Student: The target is a DUF2934 domain-containing protein from Chromatiaceae, possibly just one domain of it: MTAETFTVTSPNAEERHSMIAVAAYFLAEQRGFLPGEAERDWELAEHQIECMLERLRQAGKPTEGLSATDIRNALRLLSD

The starting binder is a nanobody, numbered sequentially like the target: EVQLVESGGGLVQPGGSLRLSCAASGRTSDLLSMAWFRQAPGQEREFVAGIFLVLGRTLYADSVRGRFTNSRDNSKNTLYLQMNSLRAEDTAVYYCAATDKLIFRDSVKESYMNYWGQGTLVTVSS

Predicted structure:
């Protein structure tokens, strides 16, 4: 079989953790870093990152090169 | 826009130490990584050390591992490079750089960086 392997790969656990950490940080930033919300921020961040990754996978787009803006956009969909 | 200002360069003898600083200002809330690069005369600019700002994970080029240490002031947008056991081949202009992109690899490429300082000269000479 000579067909090319599909080149879009899912992020590994460390990469996923980093994306979630950045998203959770942005959620905390929106609240002025008030204490007591870290678990909620993490849970929301995890959900929105998973949704973003699924959208990218379905579109055949890579997860490399994602920016802070991409993460913030994923979080805005939560606000809708 | 983000502005980066390096300081701390100078002349030092082999085996000596020097600490570089990079102060970030402006819209720094979108920065995800900062890094040091260096360029010796007649050479391509090369990666030296980097840091992921949210998790604080650091990366080092093999040529400086064990001798250089990245650190960050938690209350300031300032990145430090502690350089120990300096050698003549460390002579270069050192540049601070920053990016709003997620970087997962063990090597940080110049092309990932959005913002650059003007550089600070480090000379290691007898």
């Amino acid at each position: 079989m000579t067909a090319e392997t599909f080149t879009v790969t899912s992020p590994n656990a460390e990469e996923r953790h980093s994306m979630i950490a950045v998203a959770a940080y942005f959620l905390a930033e929106q609240r002025g870093f008030l204490p007591g919300e870290a678990e909620r921020d993490w849970e929301l961040a995890e959900h929105q990152i998973e949704c973003m990754l699924e959208r990218l996978r379905q579109a055949g787009k890579p997860t490399e090169g994602l920016s802070a803006t991409d993460i913030r956009n994923a979080l805005r969909l939560l606000s809708d | 826009e983000v502005q980066l200002v390096e300081s701390g360069g100078g002349l030092v003898q082999p085996g000596g130490s020097l600490r570089l600083s990079c102060a970030a200002s402006g819209r720094t809330s979108d920065l995800l990584s900062m890094a040091w690069f260096r360029q010796a005369p007649g050479q391509e600019r090369e990666f030296v050390a980097g840091i992921f700002l949210v998790l604080g994970r650091t990366l080092y080029a093999d040529s400086v591992r064990g001798r250089f240490t990245n650190s960050r002031d938690n209350s300031k947008n300032t990145l430090y490079l502690q350089m120990n056991s300096l050698r003549a081949e460390d002579t270069a202009v050192y540049y601070c750089a920053a990016t709003d992109k997620l970087i997962f690899r063990d090597s940080v490429k110049e092309s990932y960086m959005n913002y650059w300082g003007q550089g600070t000269l480090v000379t290691v000479s007898s």

How does it sit?

Tutor: All structures and binding outcomes here are computed, not measured. CDR2 lies along the target helix spanning E14 to Y25, and CDR1 meets target V22, A68 and R72. CDR3 touches that helix too, and forms backbone hydrogen bonds with target L66 and A68. The best design so far serves as each variant's template.

Student: Binder S29 hydrogen-bonds to target R72, R57 pairs with target E14, and F104 covers target E15 and M19. Is S29F/R57F/F104G a gain or a loss?

Tutor: Seemingly a large loss, with no reliable complex predicted. Removing both a charge pair and an aromatic contact could explain it.

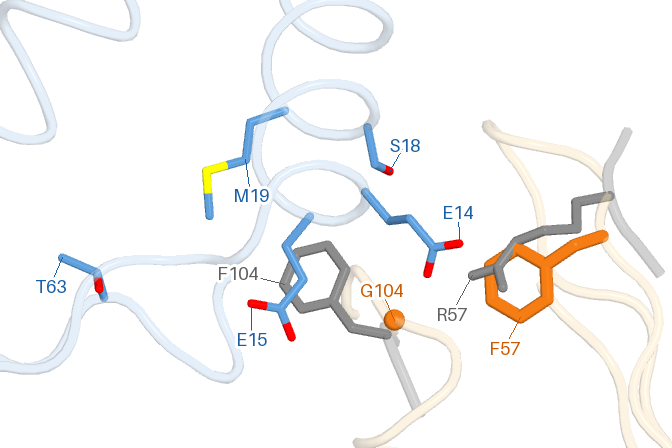
F104G and R57F near target E14, E15 and M19, with old side chains gray, new ones orange and target residues blue. Only one of the repeated predictions is pictured each time, with dashes for its possible hydrogen bonds; the text counts only contacts that most of the models share.

Student: Binder K101 grazes the target's G65–S67 loop, and K109 has no steady partner. After K101R/K109W, is binding more or less avid?

Tutor: More avid, the model suggests, so this becomes the template. R101 lies along that loop and hydrogen-bonds to the G65 backbone, while binder L102 shifts onto target M19 and V22. W109 stays clear, so arginine's broad hydrogen-bonding tip is the likelier contributor, though it isn't tested alone.

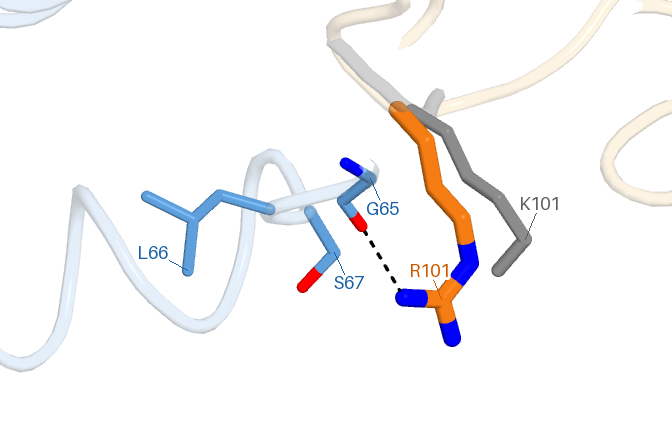
K101R beside target G65, L66 and S67.

Student: Binder L32 touches target V22 and A68, L102 touches M19 and V22, and R105 and V108 lie by target E64. Is binding better after L32M/L102M/R105L/V108E?

Tutor: No, it's predicted to be far worse, without a trustworthy pose. Two hydrophobic contacts change shape, and the new glutamate may repel target E64.

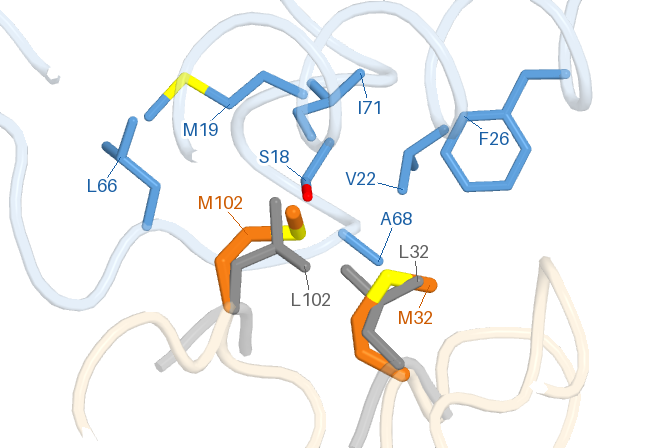
L102M and L32M near target M19, V22 and A68.

Student: Binder R101 and L102 both hold the target loop around G65. Does R101H/L102T gain or lose?

Tutor: It loses heavily in the prediction. H101 lacks the hydrogen bond to target G65. T102 still bonds to target L66 but leaves M19 and V22, probably being too short and polar for that hydrophobic patch.

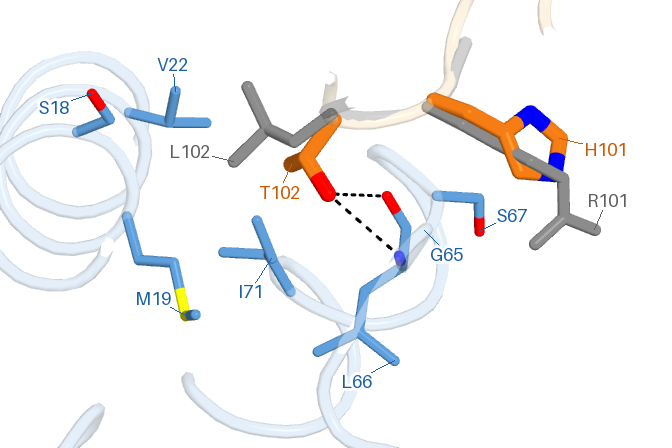
L102T and R101H near target M19, V22 and G65.

Student: Binder L32 rests on target V22 and A68, while I103 brushes target E64. Does L32I/I103R bind more or less avidly?

Tutor: Much less, it seems: the model finds no convincing arrangement. Isoleucine branches closer to the backbone and may fit poorly, though the arginine could also be responsible.

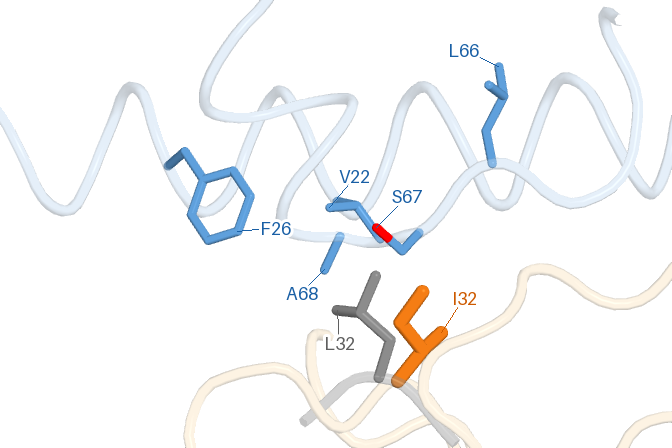
L32I near target V22 and A68.

Student: What about R57K/D100M/L102W/F104K? Binder R57 now bonds to target S18, D100 to the A68 backbone, and L102 and F104 share M19.

Tutor: Far worse is the prediction, with no dependable pose. Tryptophan may crowd the hydrophobic patch while lysine brings charge to it.

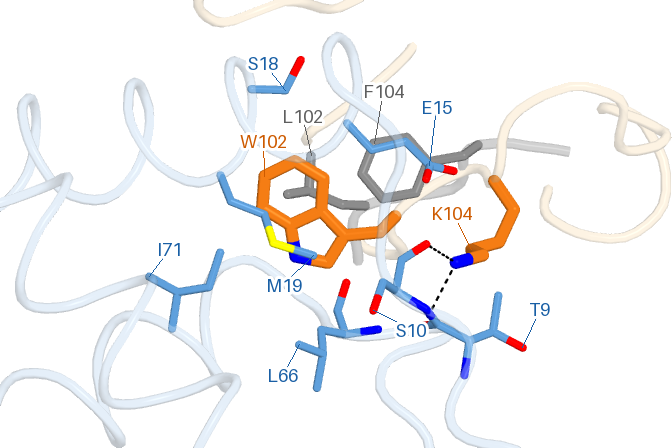
L102W and F104K near target E15, S18 and M19.

Student: Binder V54 touches target A21, V22 and Y25; L55 touches H17, S18 and A21; V108 meets E64; M113 has no regular contact. Is V54I/L55D/V108S/M113A a gain or a loss?

Tutor: A predicted gain, and the new template. I54 keeps the same neighbors with a larger side chain, D55 hydrogen-bonds to target S18, and S108 to target E64. A113 stays clear. Giving polar target residues polar partners plausibly helps, but the edits share the credit.

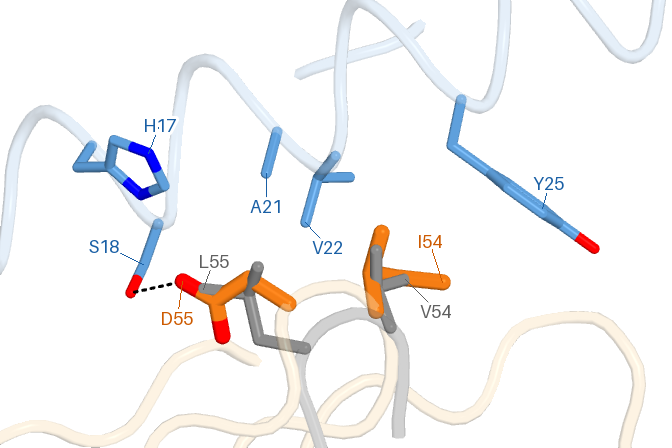
V54I and L55D along target S18, A21, V22 and Y25.

Student: Binder L32 still meets target V22 and A68, and F104 spans target E15, S18, M19 and E64. Is L32I/F104Q more or less avid?

Tutor: Far less, by the model, which cannot place it confidently. Glutamine lacks the ring's broad hydrophobic face, and L32I is again a suspect.

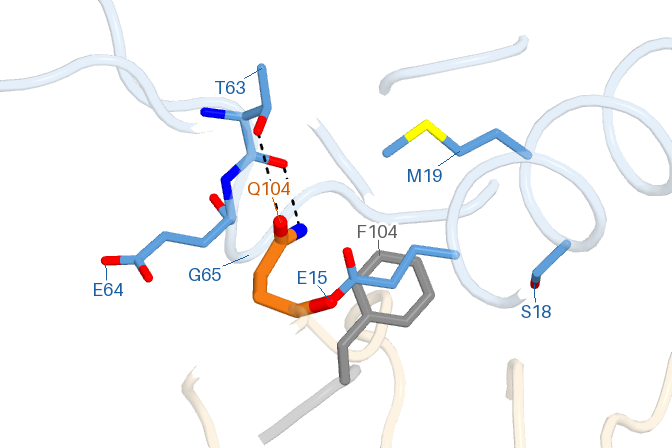
F104Q near target E15, S18, M19 and E64.

Student: Binder F52 skims target S18, I54 covers A21, V22 and Y25, and S108 bonds to E64. Is binding better after F52N/I54V/S108G?

Tutor: No, it's predicted to be worse. N52 still skims target S18, V54 retains only V22, and both G108 and binder R105 lose E64. That suggests the larger side chain at 54 and the serine hydroxyl may be useful.

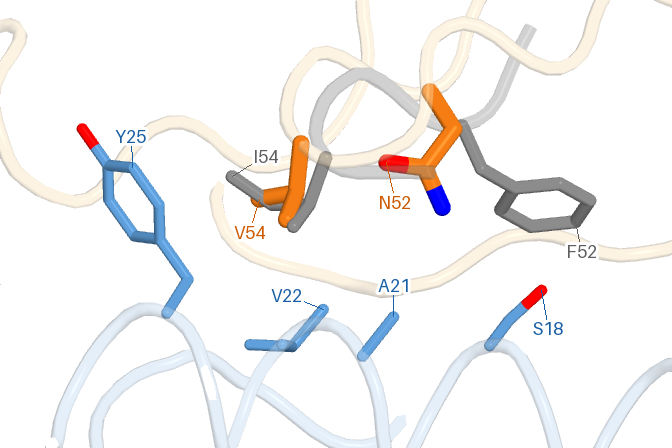
I54V and F52N near target S18, A21, V22 and Y25.

Student: Binder F52 is near target S18, L102 on M19 and V22, R105 on E64, and Y112 on E64 and G65. Gain or loss for F52Y/L102M/R105Q/Y112V?

Tutor: A large computed loss. Y52, M102 and Q105 keep the old contacts, and M102 adds target S18. V112 leaves the loop for target F6, and binder S108 loosens against E64. Losing the tyrosine may matter, but the contacts don't fully explain the drop.

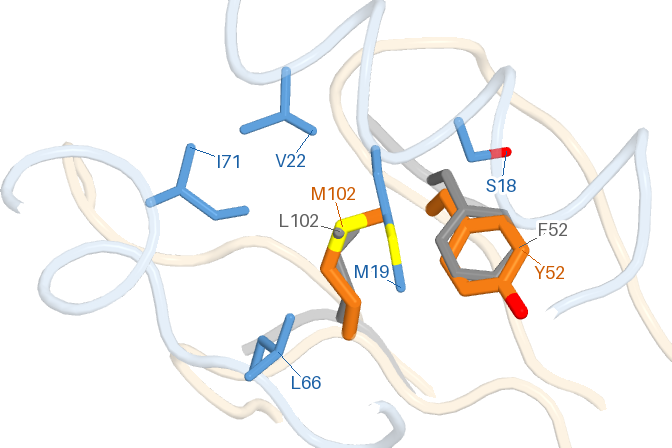
L102M and F52Y near target S18, M19 and V22.

Student: With binder F52 grazing target S18 and F104 reaching from E15 across M19 to E64, is F52T/F104K more or less avid?

Tutor: Less avid, the prediction says. T52 remains peripheral. K104 forms a salt bridge with target E64 but abandons S18 and M19, while binder R57 and R105 lose their links to target E14 and E64. An exposed charge pair apparently doesn't make up for those losses.

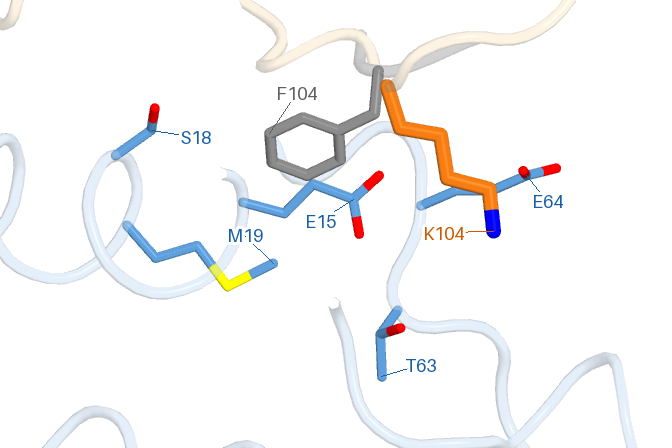
F104K near target E15, M19 and E64.

Student: Binder F52 borders target S18, R101 bonds to G65, F104 covers M19, and R105 meets E64. Is binding better after F52V/R101D/F104V/R105L?

Tutor: No, it's expected to be much worse, and no credible pose emerges. Two positive charges vanish and a negative one appears near the acidic target E64, while valine probably covers M19 poorly.

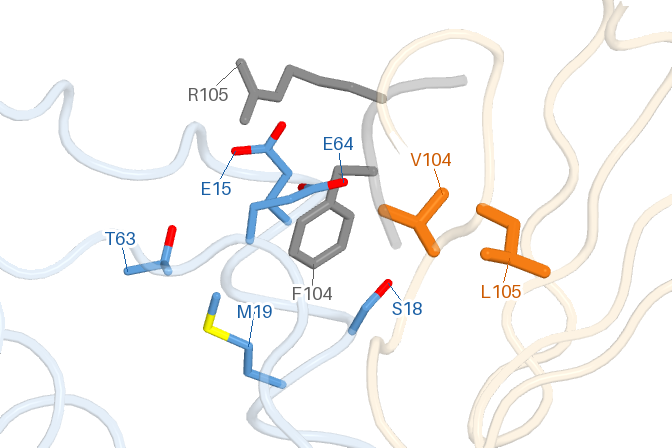
F104V and R105L, laid onto the template's pose, near target M19 and E64.

Student: Binder F52 and I103 only brush target S18 and E64, respectively, and G56 has no steady contact. Is F52I/G56E/I103V a gain or a loss?

Tutor: A gain in the model, so it becomes the template. The edited residues add no contacts, but binder Y112 gains a hydrogen bond to the target's E64 backbone. The benefit may be indirect, through how the loops settle.

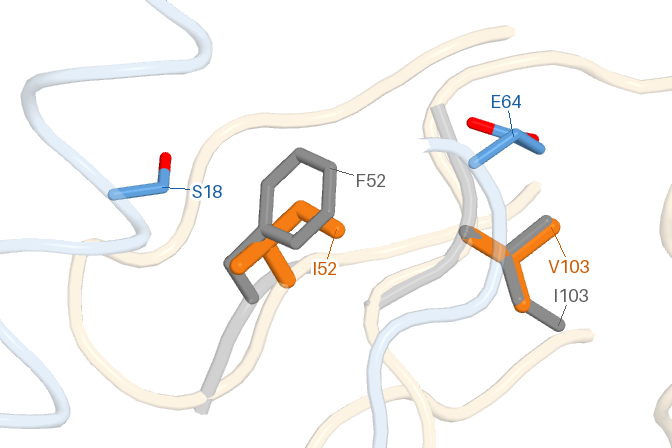
F52I and I103V near target S18 and E64.

Student: Binder I52 and V103 sit at the margins, F104 covers target E15, S18 and M19, and Y112 holds target E64 and G65. More or less avid after I52L/V103T/F104S/Y112E?

Tutor: Much less avid, as predicted, with the pose uncertain. Two contacting rings disappear, and E112 may repel target E64.

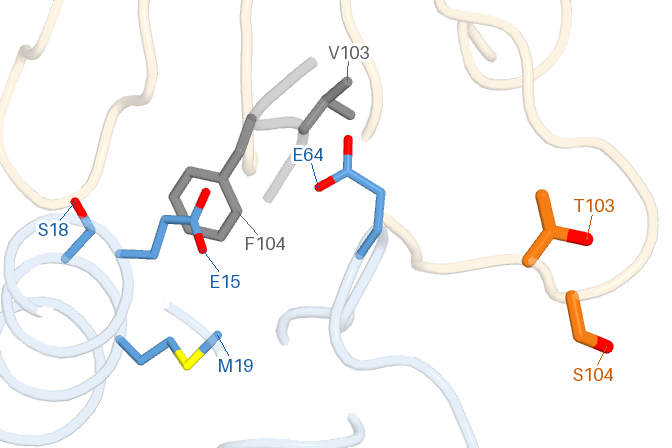
F104S and V103T, laid onto the template's pose, near target M19 and E64.

Student: Binder I52 skims target S18, and L102 rests on target M19 and V22. Is binding better after I52D/L102V?

Tutor: No, the prediction is far worse. D52 gains a hydrogen bond to target S18. V102 keeps its backbone bonds but loses M19 and V22, as threonine did, so reach probably matters here. Binder Y112 also loses its bond to target E64.

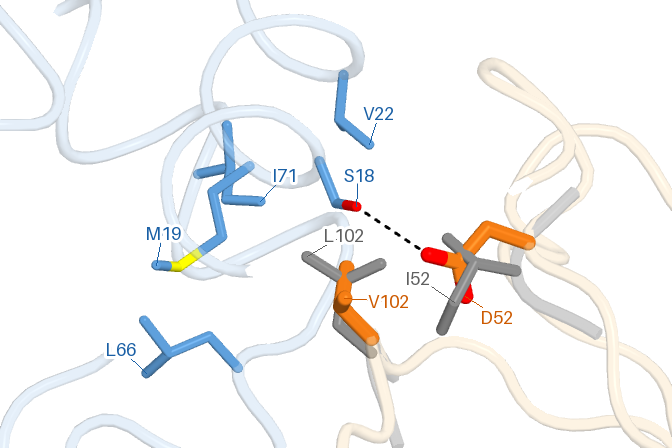
L102V and I52D near target S18, M19 and V22.

Student: Binder D30 touches target A68 and forms a salt bridge with R72, while R101 bonds to target G65. Does D30S/R101Y gain or lose?

Tutor: It's a modelled loss. S30 gives up the salt bridge. Y101 lies against the target loop without the hydrogen bond, and binder L102, F104 and R105 each lose a backbone bond there. Arginine may help keep CDR3 aligned.

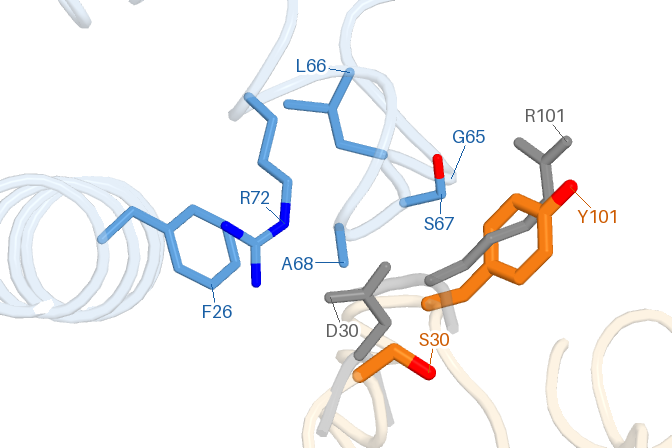
R101Y and D30S near target G65, S67 and R72.

Student: Binder D30 pairs with target R72, I54 covers A21, V22 and Y25, D100 bonds to A68, and S108 to E64. Is D30R/I54T/D100E/S108A more or less avid?

Tutor: Far less avid, the model indicates. R30 loses contact, plausibly repelled by target R72. T54 keeps only target V22, and E100 and A108 lose their hydrogen bonds, so the interface weakens in several places.

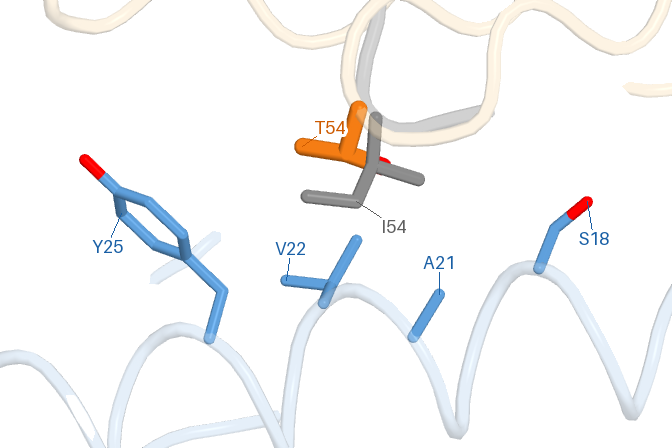
I54T near target A21, V22 and Y25.

Student: Binder L32 sits against target V22 and A68, and R101 along G65–S67. Is binding better after L32Y/R101H?

Tutor: No, it's predicted to be much worse. Y32 adds target F26, but binder D30 loses R72 and A68, and D100 loses its A68 bond. The ring may wedge that edge apart, while H101 again misses the hydrogen bond to target G65.

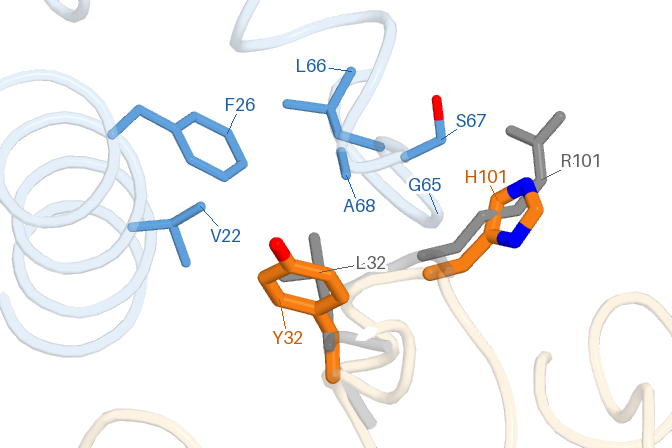
R101H and L32Y near target V22, F26, G65 and A68.

Student: Which design is best overall?

Tutor: The one combining K101R/K109W, V54I/L55D/V108S/M113A and F52I/G56E/I103V. It is predicted to bind far better than the start, with a confidently modelled interface: EVQLVESGGGLVQPGGSLRLSCAASGRTSDLLSMAWFRQAPGQEREFVAGIILIDERTLYADSVRGRFTNSRDNSKNTLYLQMNSLRAEDTAVYYCAATDRLVFRDSSWESYANYWGQGTLVTVSS

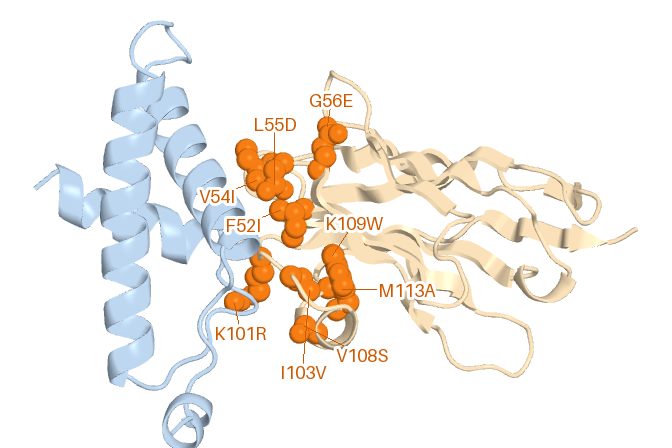
The final complex, with the target pale blue, the binder pale orange and side chains differing from the start as orange spheres.

Student: What does this target want from a binder?

Tutor: The predictions favor well-fitted hydrophobic side chains against its helix: binder L32 and L102 around target V22, I54 across A21, V22 and Y25, and F104 over M19. Around these they favor polar partners: binder D30 for target R72, D55 for S18, R101 for the G65 backbone, and S108 and Y112 for E64. Backbone bonds from binder D100, L102, F104 and R105 fasten CDR3 along target E64–A68.

They disfavor replacing binder L32, R101, L102 or F104, shrinking I54, removing the negative charge at 30, or adding one near target E64. Every variant contains several edits, so these preferences are inferences, and a new contact is no assurance of a predicted gain when established ones are lost.